# Side-chain swaps in a minibinder for a Streptomyces helix-turn-helix protein

The target is a helix-turn-helix domain-containing protein from Streptomyces.

Target sequence: MPSASAVIASPHSSTRPWFRGRRRREPGRQIRENYAEPLSIEELAKAAQMSRSSFHEHFKSVTAMSPLQYQKQLRLHAARRLILDGHADATTASRHVGYDSASQFSREYKRLFGAPPMRDIARIRATPSAVVA

Starting binder, 65 residues: SEEYKPLIEGFKKALELLIKKYKEVEESNESSSIKAYKLDQLLRNMKVALKIIKALKEKAKKEKQ

Co-folded model of the target and the binder:
């Protein structure tokens, strides 16, 4: 198929036997298109019947971070889960959660979790009770 | 003191919206990987809402002393 991105992205997915039934994992492009935040800060503030600034103030007073900073951490948590569950490698997971640069993703991941993605995942698989947060 | 009650009720309403959305995602036709992503984010937001509600209730209790 001539469209290189479309051809690379469309294996025969199904629950077929070993040599043919392993196509359940989709190409990363579709996952990127479907990953959006399920609820926005604006929707949550509206549901709480608060101005955005009041919601931000009370959220930050309890969590020590703004709602937007917290949502950034949620993206990193989501990337870690994708890698742990076998849905993506680190490069693919970074794209799914909105990073344009693998090096930027790795730095921010390390800042949050204490180690780069590959090392963190290896540590979790070796000591599963130690790093859950 | 009653100044915390409207705030507590507000975050309870946000929690109700999060729970409703959680059920909608669980029942959706989206792939398991997309569901896992969305449900994880919703669950983490529910935990924060509960933490905020608890903190506000503790502040209200201290002011009665």
């Amino acid at each position: 198929m001539p469209s290189a991105s479309a051809v690379i992205a469309s294996p025969h997915s199904s629950t077929r036997p070993w040599f043919r039934g392993r196509r359940r994992r989709e190409p990363g492009r579709q996952i990127r298109e479907n990953y959006a935040e399920p609820l926005s800060i604006e929707e949550l503030a509206k549901a709480a019947q608060m101005s955005r600034s009041s919601f931000h103030e009370h959220f930050k007073s309890v969590t020590a971070m703004s709602p937007l900073q917290y949502q950034k951490q949620l993206r990193l948590h989501a990337a870690r889960r994708l890698i742990l569950d076998g849905h993506a490698d680190a490069t693919t997971a970074s794209r799914h959660v909105g990073y344009d640069s693998a090096s930027q993703f790795s730095r921010e991941y390390k800042r949050l979790f204490g180690a780069p993605p590959m090392r963190d995942i290896a540590r979790i698989r070796a000591t599963p009770s130690a790093v859950v947060a | 003191s009653e100044e915390y009650k409207p705030l507590i009720e507000g975050f309870k309403k946000a929690l109700e919206l999060l729970i409703k959305k959680y059920k909608e995602v669980e029942e959706s036709n989206e792939s398991s990987s997309i569901k896992a992503y969305k449900l994880d984010q919703l669950l983490r937001n529910m935990k924060v809402a509960l933490k905020i509600i608890k903190a506000l209730k503790e502040k209200a209790k201290k002011e009665k002393q």

All structures and binding outcomes here are computational estimates, and none has been measured.

## The binder's second helix and target Tyr35

Variant 1 swaps binder lysine 13 to aspartate, isoleucine 34 to proline and lysine 38 to asparagine. With these swaps, predicted binding comes out far weaker than for the starting design, which remains the incumbent, or best design so far.

In the starting model, binder Lys13 hydrogen-bonds to target Gln49, Ile34 lies against target Asn34 and Tyr35, and Lys38 rests on target Pro38. The variant has no reliable placement, so its contacts are unknown. Aspartate may be too short to reach the glutamine, and proline may disturb the second helix, but the effects cannot be separated.

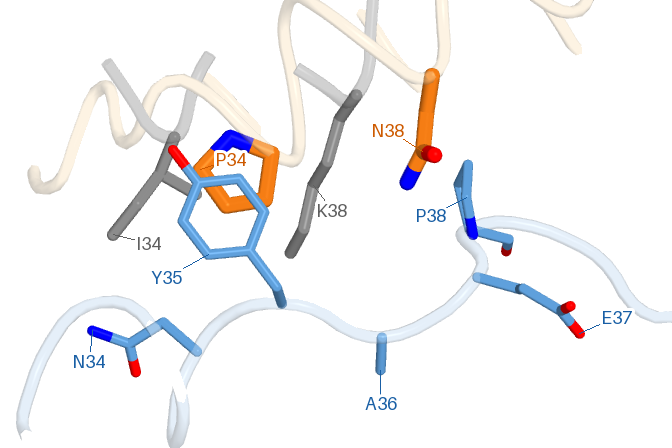
Isoleucine 34 to proline and lysine 38 to asparagine, laid onto the earlier pose near target Asn34, Tyr35 and Pro38, with old side chains gray, new ones orange and target residues blue. In every panel, a dashed line is a polar contact in that particular model; the description keeps to bonds found in a majority of the models.

Variant 2 swaps binder tyrosine 37 to histidine. When this enters the incumbent, modelled binding is greatly weakened, and the swap is dropped.

Binder Tyr37 sits among target Tyr35, Ala78 and Val97, a largely nonpolar group. With histidine, the complex cannot be modelled with confidence. This is the only change, so the position clearly matters, and the likely reason is that a smaller, more polar ring covers this patch poorly.

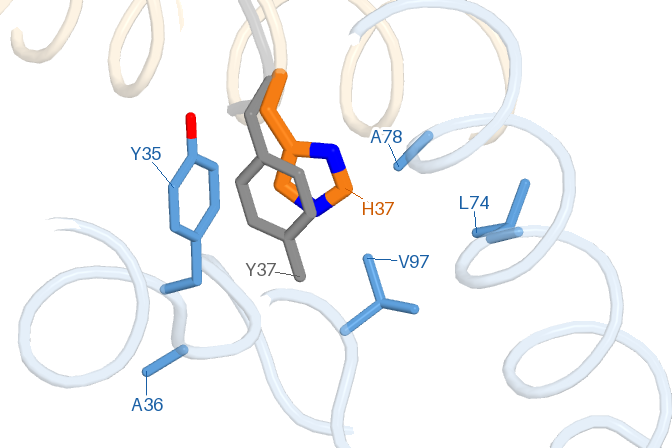
Tyrosine 37 to histidine, laid onto the earlier pose among target Tyr35, Leu74, Ala78 and Val97.

## The target surface from Tyr70 to His87

Variant 3 swaps binder serine 31 to aspartate and arginine 44 to serine. The prediction places it above the incumbent, and both swaps are carried forward.

Binder Arg44 lies against target Leu74 and His77, with hydrogen bonds to His77 and, through backbone, to Tyr70. Ser44 keeps the Tyr70 bond and the Leu74 contact but gives up His77. Binder Ser33 also leaves target His87, and binder Asp40 leaves target Arg81. Loop position 31 has no lasting contact before or after, so the contacts do not explain the gain. Removing positive charge near an arginine-rich target helix may help, though neither swap is tested alone.

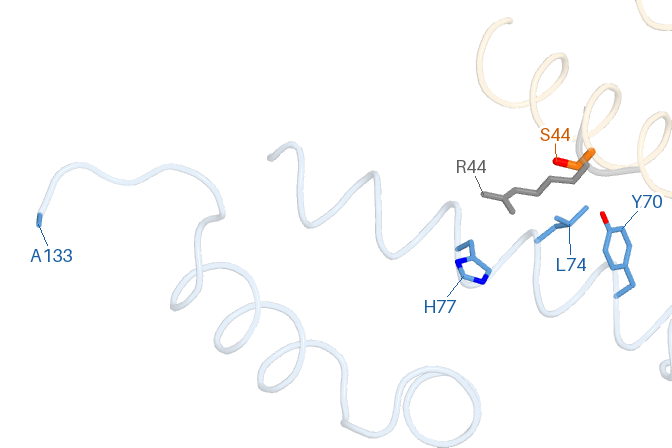
Arginine 44 to serine, beside target Tyr70, Leu74 and His77.

Variant 4 swaps binder serine 33 to tyrosine. The swap is predicted to be favorable for binding and joins the incumbent.

Binder Ser33 only grazes target Tyr35, whereas Tyr33 reaches target Leu82 and His87 and hydrogen-bonds to the histidine. A long aromatic side chain with a polar tip seems well matched to this pairing, offering a ring to the leucine and a hydroxyl to the histidine. Elsewhere, binder Ser44 settles against target Tyr70, while binder Leu7 and Ile52 lose touch with target Met50 and Phe59, respectively.

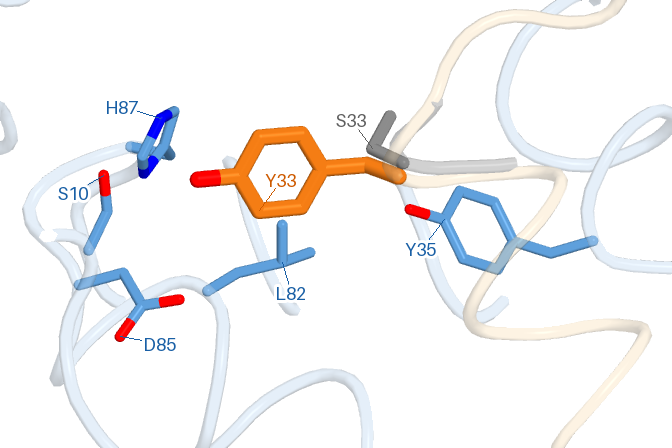
Serine 33 to tyrosine, with the old binder laid onto the new pose near target Tyr35, Leu82 and His87.

Variant 5 swaps binder leucine 17 to glutamate, tyrosine 33 to lysine and glutamine 41 to histidine. The computed call is weaker binding, so the incumbent stays.

Binder Glu17 keeps the leucine's contacts with target Leu39 and Ala47, but brings a charge to these nonpolar neighbors. Binder His41 retains target Pro38 and Leu74 and adds Arg75. Binder Lys33 loses target Leu82 and His87, hydrogen bond included, and only brushes Tyr35 and His96. Smaller gains and losses occur along both helices. Undoing the tyrosine's contacts is a plausible cause, although the other swaps may contribute.

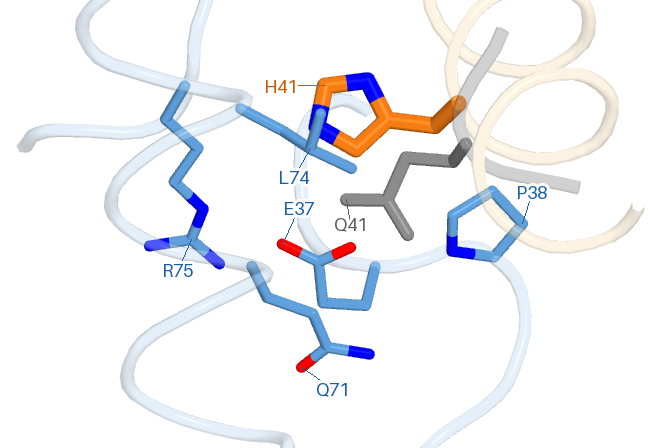
Glutamine 41 to histidine, near target Pro38, Leu74 and Arg75.

## Nonpolar contacts along both binder helices

Variant 6 swaps binder phenylalanine 11 to isoleucine, leucine 17 to isoleucine and lysine 47 to glutamine. Predicted affinity is sharply diminished against the incumbent, and none of the swaps is kept.

In the incumbent, binder Phe11 nestles against target Met50, Phe55 and His58, Leu17 meets target Leu39 and Ala47, and Lys47 hardly reaches the target. No trustworthy pose emerges for the variant. Isoleucine lacks the reach and flat face of phenylalanine, and its branching near the backbone suits a helix less well than leucine does. Being hydrophobic may therefore not be enough at these sites.

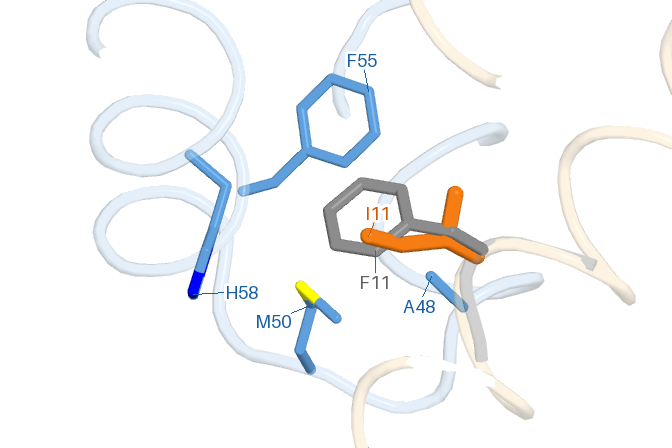
Phenylalanine 11 to isoleucine, laid onto the earlier pose by target Met50, Phe55 and His58.

Variant 7 swaps binder tyrosine 37 to phenylalanine. With this swap, predicted binding comes out about equal to the incumbent, which keeps its place.

Binder Tyr37 here hydrogen-bonds to the backbone of target Tyr35 and presses against Tyr35, Arg75 and Ala78. Phe37 loses the bond but keeps the packing. Read alongside the histidine variant, this suggests that the six-membered ring does the work and the hydroxyl is dispensable.

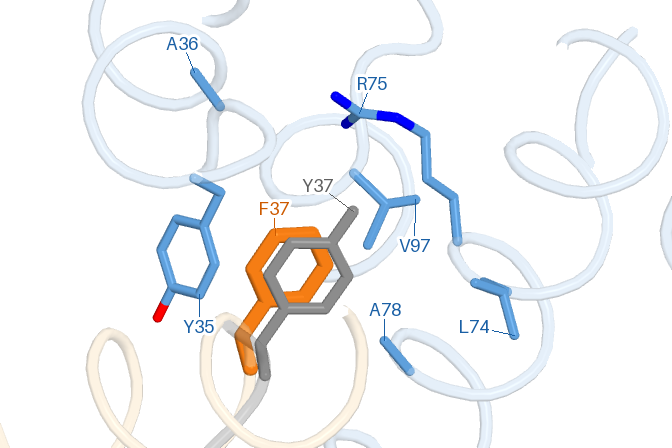
Tyrosine 37 to phenylalanine, among target Tyr35, Arg75 and Ala78.

Variant 8 swaps binder leucine 17 to alanine, lysine 21 to proline and valine 48 to alanine. When these enter the incumbent, binding is predicted to fall steeply, and the variant is set aside.

Binder Leu17 covers target Leu39 and Ala47, Lys21 lies along target Pro38 and Leu39, and Val48 fits against target Phe59, Thr63 and Tyr70. The variant's position on the target is uncertain. The alanines remove nonpolar bulk from both helices, and proline removes a backbone hydrogen-bond donor from the first, so several causes are possible.

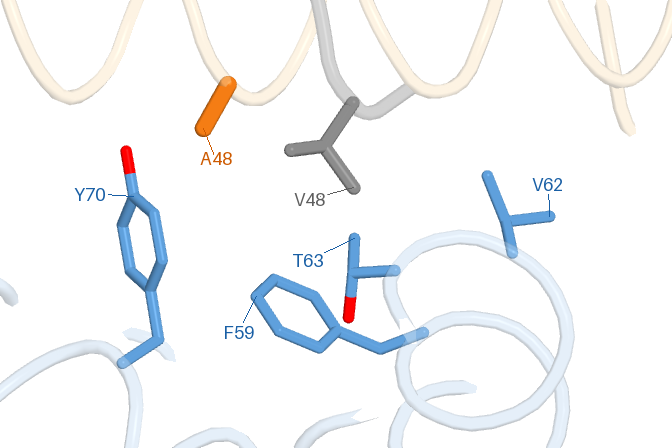
Valine 48 to alanine, near target Phe59, Val62, Thr63 and Tyr70.

Variant 9 swaps binder glycine 10 to isoleucine, valine 48 to serine and isoleucine 52 to tyrosine. Modelling places it far below the incumbent, which stands.

Binder Gly10 skims target Ala47 and Ala48, Val48 occupies the patch by target Phe59 and Tyr70, and Ile52 meets target His58 and Val62. Again there is no dependable model of the complex. Larger side chains at 10 and 52 could crowd the target, while serine at 48 offers little to aromatic neighbors. Both variants that shrink Val48 fare badly, but each carries other swaps.

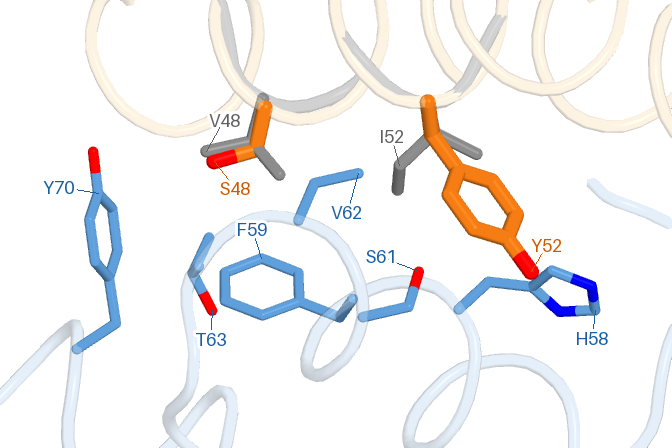
Isoleucine 52 to tyrosine and valine 48 to serine, laid onto the earlier pose by target His58, Phe59, Val62 and Tyr70.

Variant 10 swaps binder alanine 14 to glutamate, leucine 17 to asparagine and tyrosine 33 to threonine. The set is predicted to be strongly unfavorable for binding and is discarded.

Binder Ala14 lightly touches target Leu44, Ala47 and Ala48, next to the Leu17 contacts, and Tyr33 spans target Leu82 and His87. The variant finds no well-defined pose. Glutamate and asparagine would make a nonpolar stretch of the first helix polar, and threonine is probably too short to replace the tyrosine.

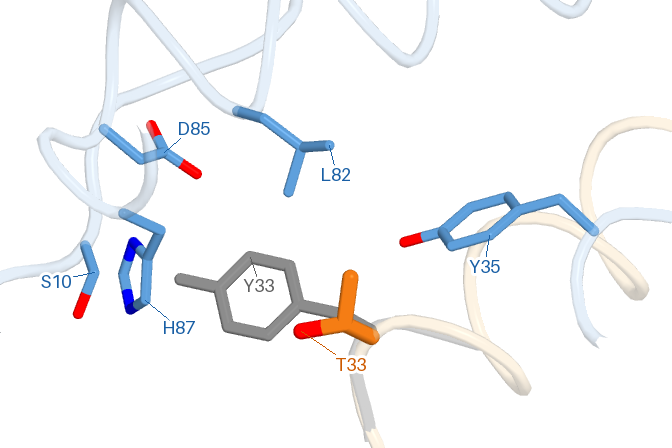
Tyrosine 33 to threonine, laid onto the earlier pose near target Tyr35, Leu82 and His87.

## The binder's loop and neighboring helix faces

Variant 11 swaps binder glutamate 30 to leucine and tyrosine 37 to phenylalanine. The computed call is weaker binding, leaving the incumbent unchanged.

Loop position 30 makes no persistent target contact with either side chain. Binder Phe37 now lies on target Ala78 and Leu82, without the tyrosine's Tyr35 and Arg75 contacts. Binder Tyr33 loses its hydrogen bond to target His87, and binder Leu42 leaves target Leu39. Since Phe37 alone is neutral, the drop points to Leu30 or to the combination, perhaps through an indirect effect on the loop.

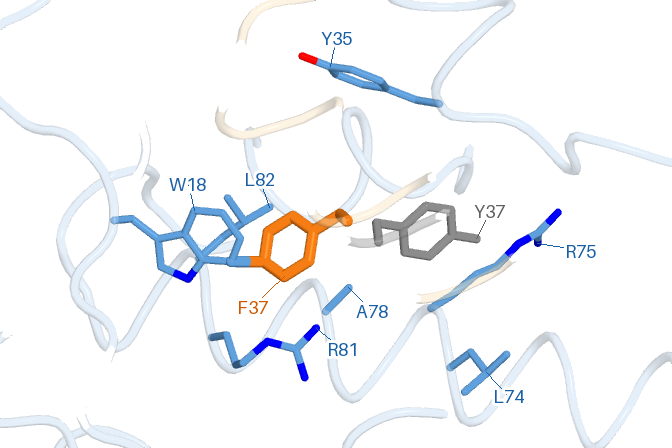
Tyrosine 37 to phenylalanine, near target Tyr35, Arg75, Ala78 and Leu82.

Variant 12 swaps binder serine 32 to glycine, tyrosine 37 to phenylalanine and asparagine 45 to phenylalanine. Predicted affinity is improved, and this becomes the incumbent.

Binder Asn45 scarcely meets target Phe59 and Tyr70. Phe45 fills a broad, mostly hydrophobic pocket lined by target Leu39, Ile41, Leu44, Phe59, Tyr70, Gln71 and Leu74. Binder Phe37 trades target Tyr35 for Ala36 and Val97 while keeping Arg75 and Ala78, and position 32 stays clear of the target.

The first helix adjusts too: binder Leu17 moves from target Leu39 to Glu43 and Leu44, and binder Lys21 leaves target Pro38 and forms a salt bridge with Glu43. Filling the pocket is the likeliest source of the gain, though Phe45 is not tested alone.

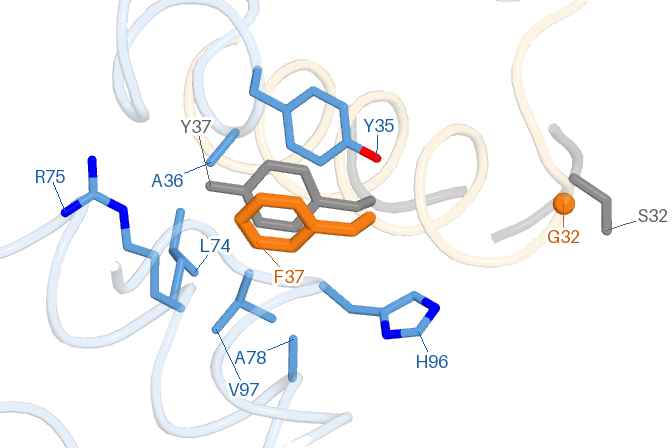
Tyrosine 37 to phenylalanine and serine 32 to glycine, near target Tyr35, Arg75, Ala78 and Val97.

Variant 13 swaps binder isoleucine 34 to threonine, lysine 38 to asparagine and lysine 47 to glutamate. With these swaps, predicted binding comes out stronger, and all are carried forward.

Binder Thr34 exchanges the isoleucine's packing on target Tyr35 for a hydrogen bond to target His96. Asn38 rests on target Pro38 as the lysine did, and position 47 stays out of contact. Binder Val25 gains target Pro38 as binder Gln41 loses it, and binder Phe37 adds target Leu74. The new bond may help, as may shedding positive charge against a basic target. Asn38 also appears in variant 1, a reminder that a poor combination does not condemn each of its swaps.

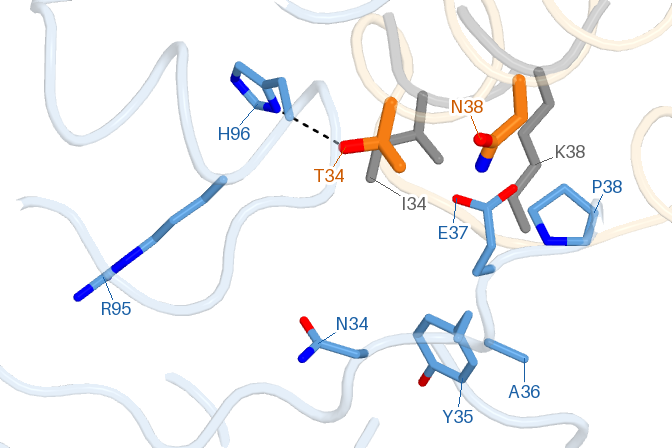
Isoleucine 34 to threonine and lysine 38 to asparagine, near target Tyr35, Pro38 and His96.

## Around target Leu44, Tyr70 and Leu74

Variant 14 swaps binder serine 44 to methionine. When this enters the incumbent, modelled binding is essentially unchanged, and serine stays.

Both side chains lie against target Tyr70 and Leu74. A salt bridge appears some way off, between binder Glu30 and target Arg32, with no net benefit. The longer side chain finds no new partner, which suggests that extra nonpolar bulk has little to offer here.

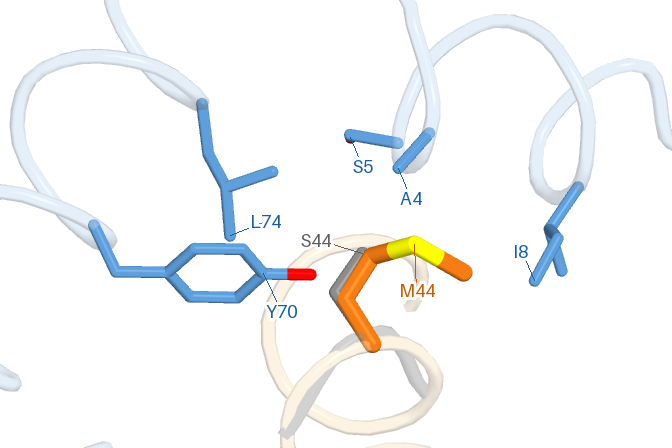
Serine 44 to methionine, with the old binder laid onto the new pose beside target Tyr70 and Leu74.

Variant 15 swaps binder leucine 17 to proline, asparagine 29 to lysine and lysine 51 to arginine. The prediction puts it level with the incumbent, which is retained.

Binder Pro17 keeps target Leu44 and Ala47 but loses Glu43. Binder Arg51 keeps the contact with target Val62 and adds a hydrogen bond to its backbone, while position 29 remains away from the target. Binder Asn38 gains target Tyr35, the Lys21 salt bridge disappears, and binder Phe45 loses target Ile41. Gains and losses may cancel. Proline usually strains a helix, so its tolerance here cautions against blaming position 17 for the earlier drops.

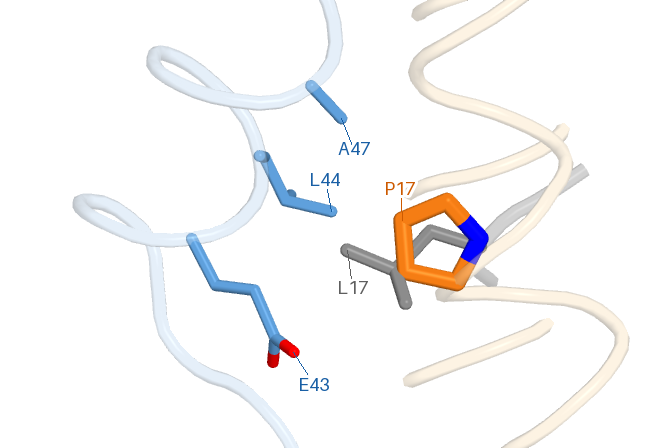
Leucine 17 to proline, beside target Glu43, Leu44 and Ala47.

Variant 16 swaps binder lysine 21 to threonine, phenylalanine 37 to tryptophan and phenylalanine 45 to tyrosine. The set is predicted to be highly unfavorable for binding and is not kept.

The binder shifts on the target. Binder Thr21 touches target Pro38 and Leu39 in place of the Glu43 salt bridge, and Trp37 keeps target Leu74, Arg75 and Ala78 but loses Val97. Binder Tyr45 retains only target Ile41, Phe59 and Tyr70, while binder Leu17 slides back toward target Leu39. A hydroxyl may be hard to bury in the pocket, and tryptophan may be too large for its site, but neither effect is isolated.

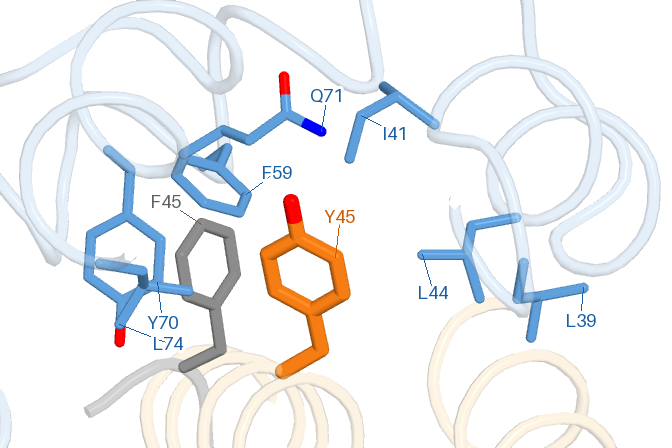
Phenylalanine 45 to tyrosine, among target Leu39, Ile41, Leu44, Phe59, Tyr70 and Leu74.

## The whole interface

The best design is variant 13, predicted to bind far better than the starting binder, with a confidently modelled interface. It carries Asp31, Gly32, Tyr33, Thr34, Phe37, Asn38, Ser44, Phe45 and Glu47.

Final sequence: SEEYKPLIEGFKKALELLIKKYKEVEESNEDGYTKAFNLDQLLSFMEVALKIIKALKEKAKKEKQ

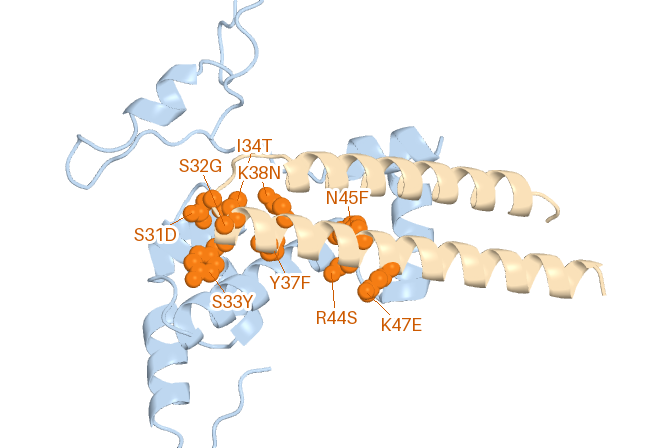
The whole final complex, with the target pale blue, the binder pale orange and side chains that differ from the start as orange spheres.

The predictions favor a line of aromatic side chains along the binder's second helix. Tyrosine at 33 pairs a ring with a hydrogen bond at target Leu82 and His87. Phenylalanine or tyrosine at 37 covers the patch around target Ala78, and phenylalanine at 45 fills the pocket between target Leu39, Phe59 and Tyr70. Binder Phe11, Leu17, Leu18, Val48 and Ile52 extend the nonpolar surface, though their individual contributions are untested.

At the edges, the favored design uses polar partners: binder Asp31 and Thr34 hydrogen-bond to target His96, Gln41 to target Glu37 and Gln71, and Lys21 pairs with target Glu43. Serine suffices at 44, and both combinations that replace basic residues at 44 or at 38 and 47 with improved predictions also add an acidic one.

The clearest thing to avoid is histidine at binder position 37. With less certainty, because the swaps come in groups, the predictions also disfavor losing Tyr33 or Phe11, shrinking Val48, crowding positions 10 and 14, placing leucine at 30, and combining tryptophan at 37 with tyrosine at 45.